The target was bL9, a protein of the large subunit of the bacterial ribosome. Its binding site comprised several strands and their adjoining loops, faced by two helices of a 68-residue minibinder. All structures were computed, and every effect on binding is a prediction rather than a measurement.

Target sequence: MEVILKETIDTLGLEGDIVNVKPGYARNYLIPQKKAVPVNKASLARLKKEQQAIAARREAEQKNAEQLAAKLEKTTITLYRKVGDEDRLFGSVGSKDIARELETCGIVIDRRSILLAEPIKSIGETVVTVKVGYQVTAPLTVQVVPEGADPDEEQKNDKEKEKETE

Starting binder sequence: SSEEYYNMMNFLRRILRELAYELENIPPDEDEDARRARRRMLQRYIQATMRYMRRLRRRHEARQRAAQ

Structure prediction before any mutation:
């Protein structure tokens, strides 16, 4: 039985491919789940109309995803946090914090596309995977650092402590 | 020794705070290309400092495991 794939199926082919499958597989799985349609004059005519639109859309999306991936790969974001004992944060850095910081850099990414298994709970540098398109990911470098301290003020405070104890 | 490890780590934490202060306080009225270059340079120093801290921590933890 010949069918037109409506989506990519790893064992069969790509969206728009015409493949020959067992009738039971088509009738009991592919067609009911809208993963394929039977080949006839109407479906072939529709496929020909859709092929040009599908190709144009995928090319534009792929180009956009590649440009965004290249930009993310070269980006380092730095977040500042209060730090307690053992370099632990008084909180955490999650995907929403990363998305917010990316936005200040001019990069708009849905926080759900930022693949962070566990919140960041200590100072350090983490490479986070960002999903930017269909089967396209990019690495993003995230630095979590202690909140800054003026060197002159720290030196002054040390001198004041010495004077008080003398 | 453990004291040498903790003293070096505290020194490196102070360096990170100084670098973070500089990164947050880059002067606003300079050439934008110069500001971007200074930001990138400070981020590289932060990265190098954190990598060194990570190497020291791994070495310290390995010493403690070998002492058991």
């Amino acid at each position: 039985m010949e069918v037109i794939l409506k989506e990519t199926i790893d064992t069969l082919g790509l969206e728009g491919d015409i493949v020959n499958v067992k009738p039971g597989y088509a009738r009991n799985y592919l067609i009911p789940q809208k993963k394929a349609v039977p080949v006839n004059k109407a479906s072939l005519a529709r496929l020909k109309k859709e092929q040009q639109a599908i190709a144009a859309r995928r090319e534009a999306e792929q180009k956009n995803a590649e440009q965004l991936a290249a930009k993310l790969e070269k980006t380092t974001i730095t977040l500042y946090r209060k730090v307690g004992d053992e370099d632990r944060l008084f909180g955490s850095v999650g995907s929403k914090d990363i998305a917010r910081e990316l936005e200040t850099c001019g990069i708009v990414i849905d926080r759900r596309s930022i693949l962070l298994a566990e919140p960041i709970k200590s100072i350090g540098e983490t490479v986070v995977t960002v999903k930017v398109g269909y089967q396209v990911t990019a690495p993003l470098t995230v630095q979590v650092v202690p909140e800054g301290a003026d060197p002159d003020e720290e030196q002054k405070n040390d001198k004041e402590k010495e004077k008080e104890t003398e | 020794s453990s004291e040498e490890y903790y003293n070096m780590m505290n020194f490196l934490r102070r360096i990170l705070r100084e670098l973070a202060y500089e990164l947050e306080n880059i002067p606003p009225d300079e050439d934008e290309d110069a500001r971007r270059a200074r930001r990138r340079m400070l981020q590289r120093y932060i990265q190098a400092t954190m990598r060194y801290m990570r190497r020291l921590r791994r070495r310290h933890e390995a010493r403690q495991r070998a002492a058991q």

In the starting model, the binder's first helix lay against target Thr78, Tyr80, Asp87 and the stretch from Pro146 onward. Its second helix met target Thr76, Thr78, Asp87, Gly124, Glu125, Gln143 and Val145. Each round was compared with the baseline, the best design up to that point.

In the first round, R17Q+E24W was computed to bind more weakly. In the first helix, Arg17 had rested on target Pro146 and shared a backbone hydrogen bond with Ala149, while binder Glu24 had touched target Tyr80. The variant could not be placed reliably, and neither replacement could be singled out.

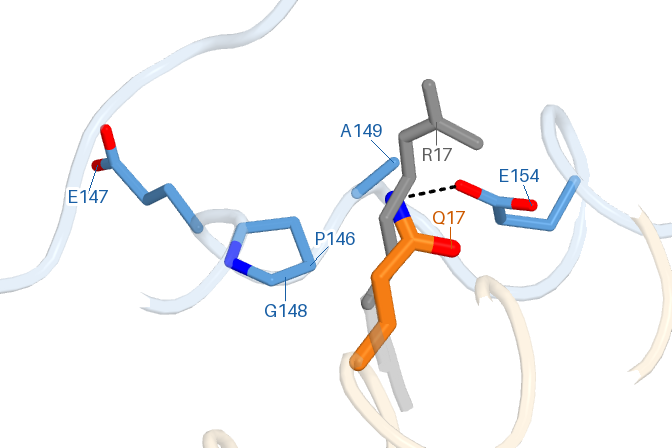
R17Q is shown near target Pro146 to Ala149, with the old side chain gray, the new one orange and target residues blue. These views use one predicted model apiece and draw its polar contacts as dashes; the text counts only contacts that most of the models share.

The predicted verdict on L23Y was strongly detrimental. Binder Leu23 had nestled against target Thr78 and Tyr80, and no dependable binding geometry emerged with tyrosine. Its larger, hydroxyl-bearing ring may have fitted poorly against this strand.

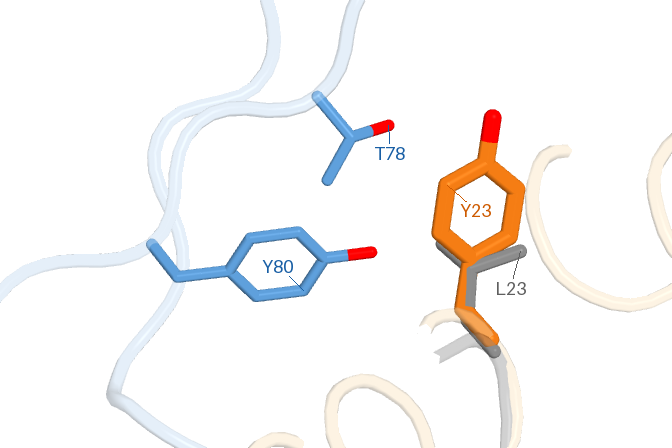
L23Y is overlaid on the earlier pose beside target Thr78 and Tyr80.

Variant E24R was predicted to be greatly affinity-enhancing and became the baseline. Both side chains lay against target Tyr80, so the contacts alone did not explain the gain. Arginine can stack its positive charge on an aromatic ring, and may also have suited the acidic loop nearby better than glutamate.

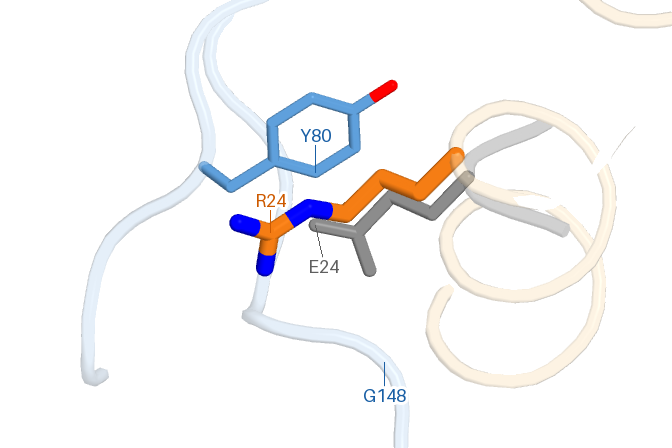
E24R is shown with target Tyr80 and Gly148.

With R14N+Q43L, engagement was expected to be severely impaired. Binder Arg14 had formed a salt bridge with target Asp158. Gln43, in the second helix, had hydrogen-bonded to target Thr78 and the backbone of Thr76. The variant's position was uncertain, but asparagine lacks the charge and leucine the polar amide, so either loss could have contributed.

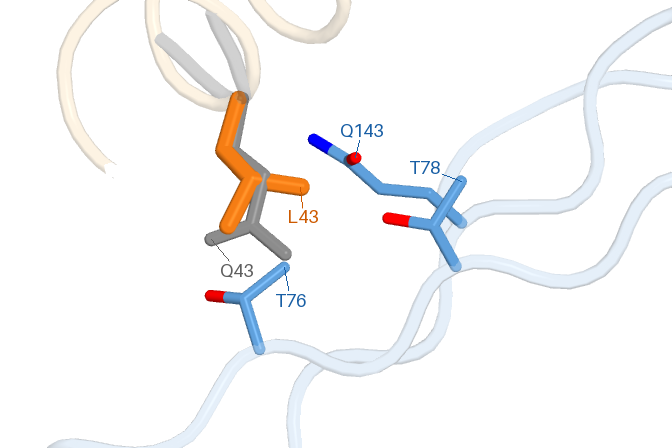
Q43L is overlaid on the earlier pose beside target Thr76, Thr78 and Gln143.

R13E+I46F greatly weakened predicted binding. Binder Arg13 had paired with target Asp87, and binder Ile46 had leaned on target Gln143 and Val145. Charge repulsion and crowding by the new ring were both plausible, though no trustworthy complex was available to distinguish them.

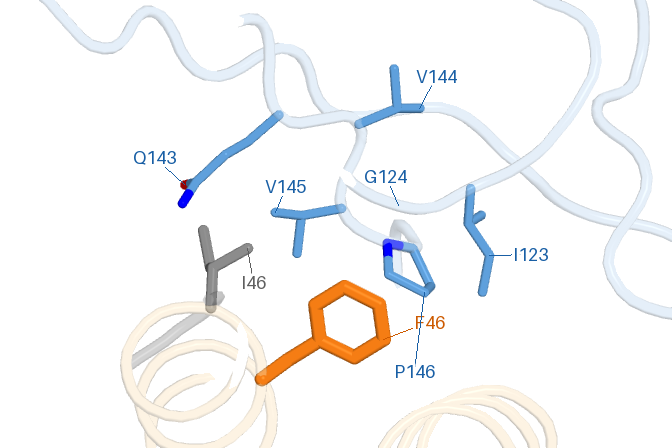
I46F is shown with target Ile123, Gly124 and Gln143 to Pro146.

Weaker binding was computed for N7S. Neither side chain at this first-helix position touched the target consistently, and binder Ala20 even gained a contact with target Val145. The contacts did not account for the decline.

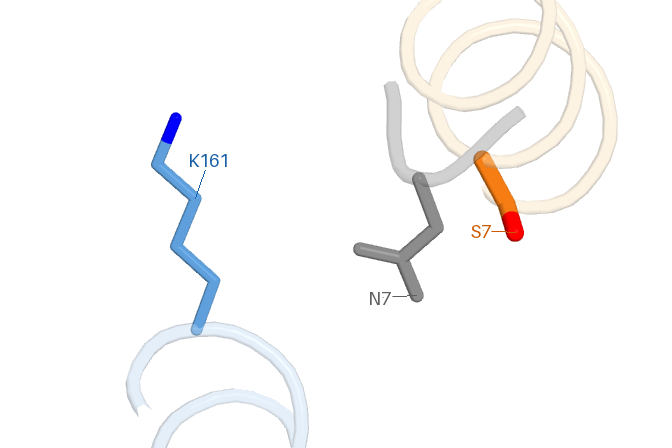
N7S is shown with target Lys161.

S1G was judged essentially inconsequential for predicted binding and was not kept. The binder's first residue sat in a loop and made no lasting contact as either serine or glycine.

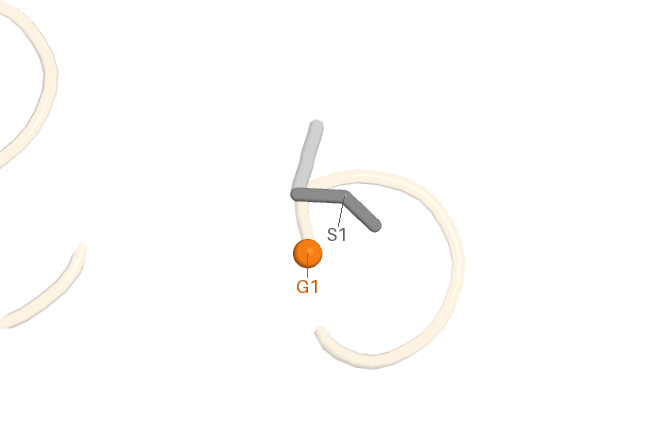
S1G is shown with no target residue close enough to draw.

Variant Q47S was predicted to enhance affinity and joined E24R in the baseline. In the second helix, Gln47 had both pressed against target Glu125 and hydrogen-bonded to it, whereas serine kept only the bond. A short hydroxyl side chain may have satisfied the carboxylate while giving up less freedom of motion.

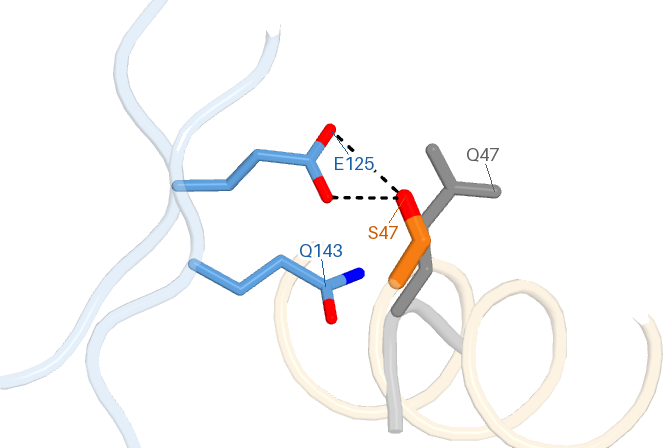
Q47S is shown with target Glu125 and Gln143.

On taking M53Y, the binder was expected to engage less well. Its second-helix Met53 had only grazed target Asp87 and Ile123. Tyrosine lay against Asp87 and hydrogen-bonded to it, but binder Arg13 lost its packing on that same aspartate. The new interaction may thus have come at the expense of a more useful one.

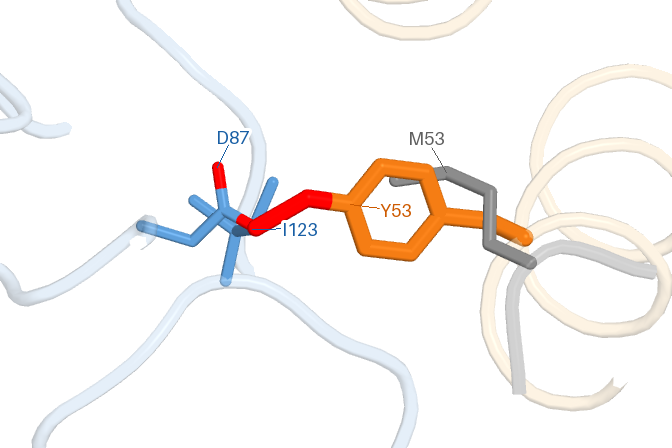
M53Y is shown with target Asp87 and Ile123.

R13E alone sharply weakened modelled binding. The salt bridge and packing against target Asp87 gave way to two negative charges in close proximity, and binder Tyr21 lost contact with target Asp150 and Pro151. Repulsion was the likely cause. This replacement could have sufficed for the earlier R13E+I46F result, leaving the effect of I46F unknown.

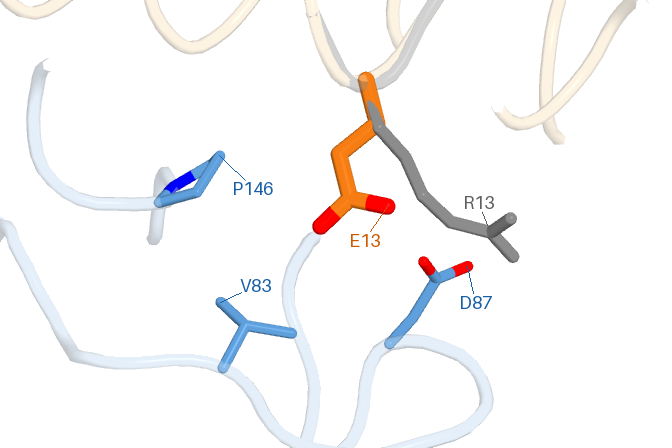
R13E is shown near target Val83, Asp87 and Pro146, with the old binder overlaid on the new pose.

Much weaker binding was computed for Q43M. The backbone hydrogen bond to target Gln143 survived, but the bonds to target Thr76 and Thr78 disappeared, along with the packing on Thr76. Since methionine is close to glutamine in size, the result pointed to the amide as the essential feature, in keeping with the earlier variant containing Q43L.

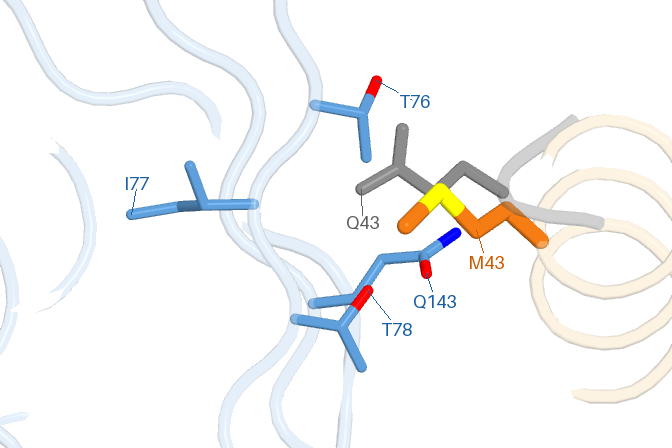
Q43M is shown with target Thr76, Ile77, Thr78 and Gln143.

The predicted verdict on Y21L was roughly neutral, and the baseline kept tyrosine. Binder Tyr21 had lain along target Gly148 to Pro151, whereas leucine found no regular partner. Binder Arg24 meanwhile gained a salt bridge with target Glu147. Either that bridge compensated, or the tyrosine's contacts had contributed little.

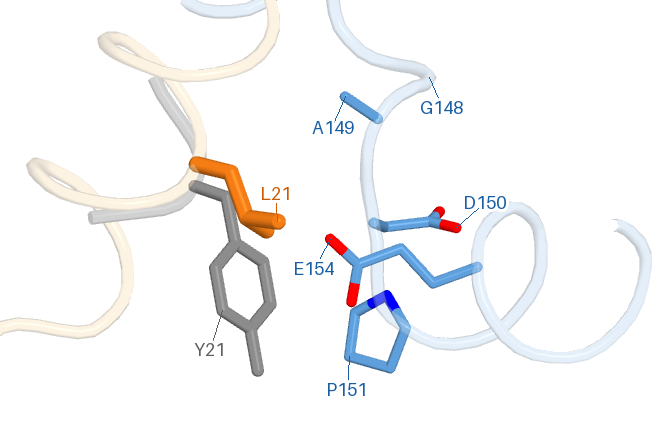
Y21L is shown with target Gly148 to Pro151 and Glu154.

Variant L16Q+R24Q was modelled as strongly affinity-lowering. Binder positions 16 and 24 still touched target Pro146 and Tyr80, respectively. Hydrogen bonds even appeared from binder Gln24 to the backbone of target Gly148, and between the backbones of binder Arg17 and target Ala149. These additions apparently could not offset a more polar neighbour for the proline, the loss of arginine's charge, or both.

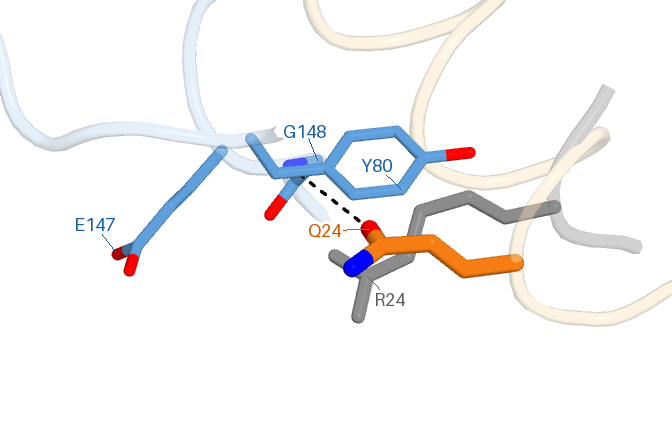
R24Q is shown with target Tyr80, Glu147 and Gly148.

With N10D+T49I, engagement was expected to suffer greatly. Neither binder position, one in each helix, held a persistent contact before or after. An effect on the binder's charge or fold was possible, but the interface offered no explanation.

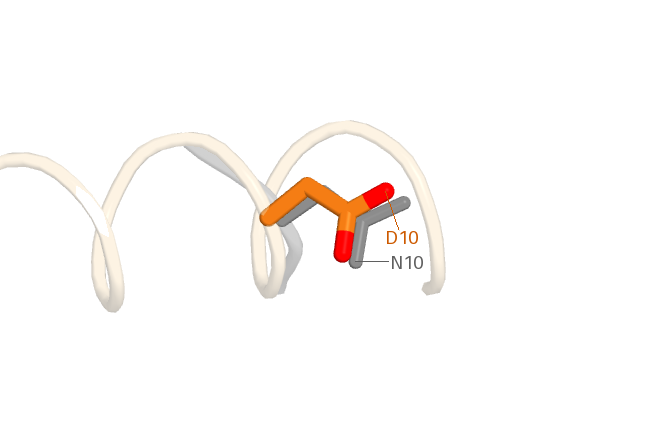
N10D is shown with no target residue close enough to draw.

R13N weakened predicted binding. Asparagine only brushed target Asp87 and Ile123, and the salt bridge was gone, although binder Arg17 gained a hydrogen bond to the backbone of target Glu147. The penalty was milder than with glutamate, suggesting that removing the attraction was costly and reversing it costlier still.

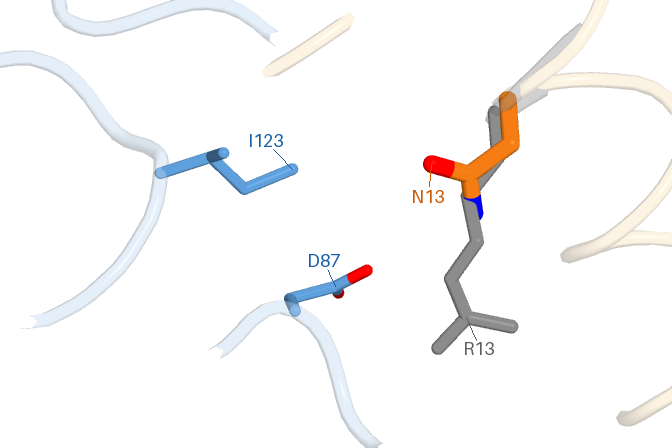
R13N is shown with target Asp87 and Ile123.

For A20K, the computed outcome was weaker binding. Ala20 of the first helix had fitted against target Tyr80 and Val145. Lysine made no stable contact and the binder adopted a different pose, suggesting too little room for a long, charged side chain.

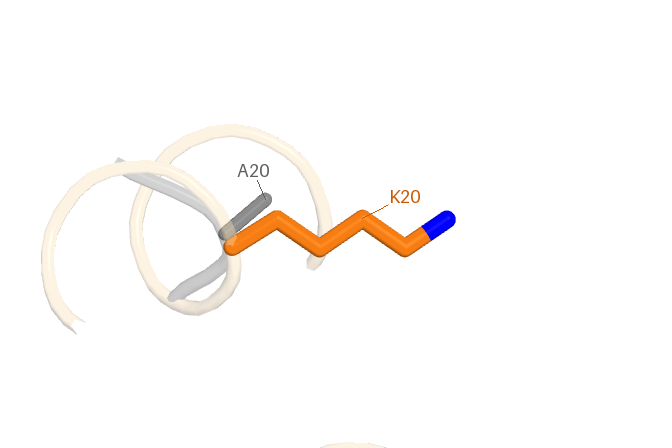
A20K is shown with the old binder overlaid on the new pose and no target residue close enough to draw.

R17W+A20L was judged highly detrimental to predicted binding. Binder Arg17 had rested on target Pro146, next to the Tyr80 and Val145 patch occupied by binder Ala20. No reliable arrangement emerged for the variant. Leucine may have overfilled the alanine's space, but its effect could not be separated from that of tryptophan.

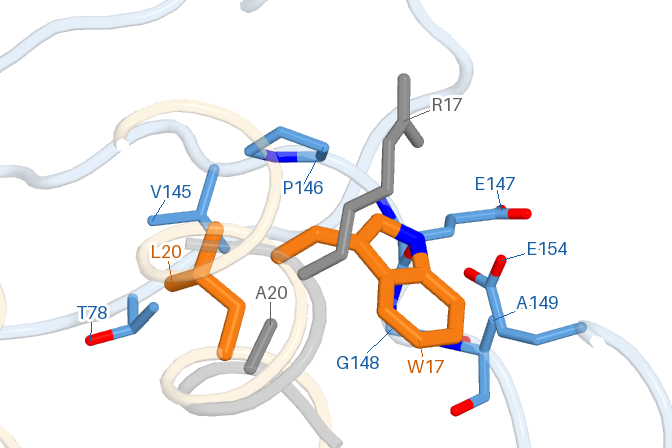
R17W+A20L is overlaid on the earlier pose near target Thr78 and Val145 to Ala149.

Variant A20E was predicted to lower affinity. Like lysine, glutamate lost the contacts with target Tyr80 and Val145, and the binder shifted. Similar results with opposite charges implied that size or polarity mattered more here than the sign of the charge.

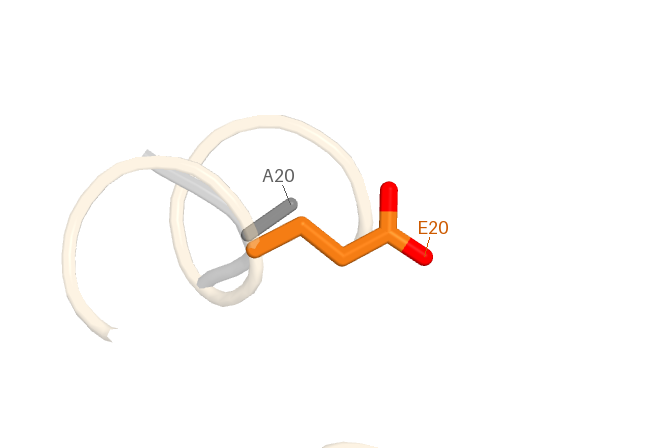
A20E is shown with the old binder overlaid on the new pose and no target residue close enough to draw.

With I46V+M50F, engagement was expected to be enhanced, and both second-helix replacements were kept. Binder Phe50 retained methionine's contacts with target Gly124, Glu125 and Val145 and also reached Ile123. The binder's smaller Val46 still touched target Gln143 but no longer Val145, and binder Leu23 lost contact with target Thr78. Valine may have made room for a ring that covered more surface, though neither replacement was tested alone.

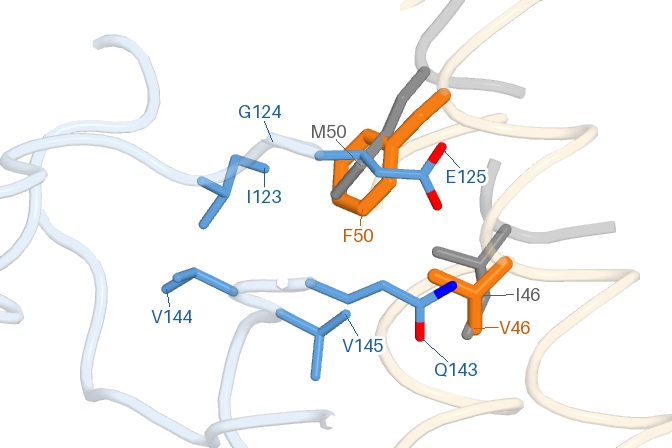
I46V+M50F is shown with target Ile123 to Glu125 and Gln143 to Val145.

The best design overall therefore carried E24R+I46V+Q47S+M50F. It was predicted to bind far better than the starting design, through a confidently modelled interface.

Final binder sequence: SSEEYYNMMNFLRRILRELAYELRNIPPDEDEDARRARRRMLQRYVSATFRYMRRLRRRHEARQRAAQ

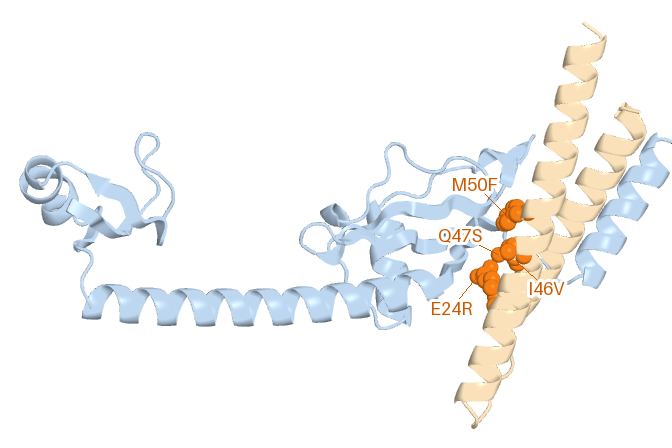
The final complex is shown with the target pale blue, the binder pale orange and side chains that differ from the start as orange spheres.

On the binder's first helix, the predictions favored arginine at position 13 to pair with target Asp87, and arginine at 24 against target Tyr80. They also favored a small alanine at 20 against target Tyr80 and Val145, and leucine over tyrosine at 23. Binder Leu16 and Arg17 covered target Pro146, although neither was replaced on its own, while position 21 tolerated leucine. On the second helix, the preferred residues were glutamine at 43 for hydrogen bonds to target Thr76 and Thr78, and serine at 47, which bonded to target Glu125 and Gln143 in the final model. Valine at 46 and phenylalanine at 50 were favored as a pair, together covering target Ile123 to Glu125, Gln143 and Val145.

The predictions argued against removing or reversing the charge at binder position 13, placing long charged residues at 20, substituting a nonpolar side chain at 43, or introducing tyrosine at 53. They also advised caution away from the interface, since N7S and N10D+T49I lowered predicted binding without any sustained contact with the target.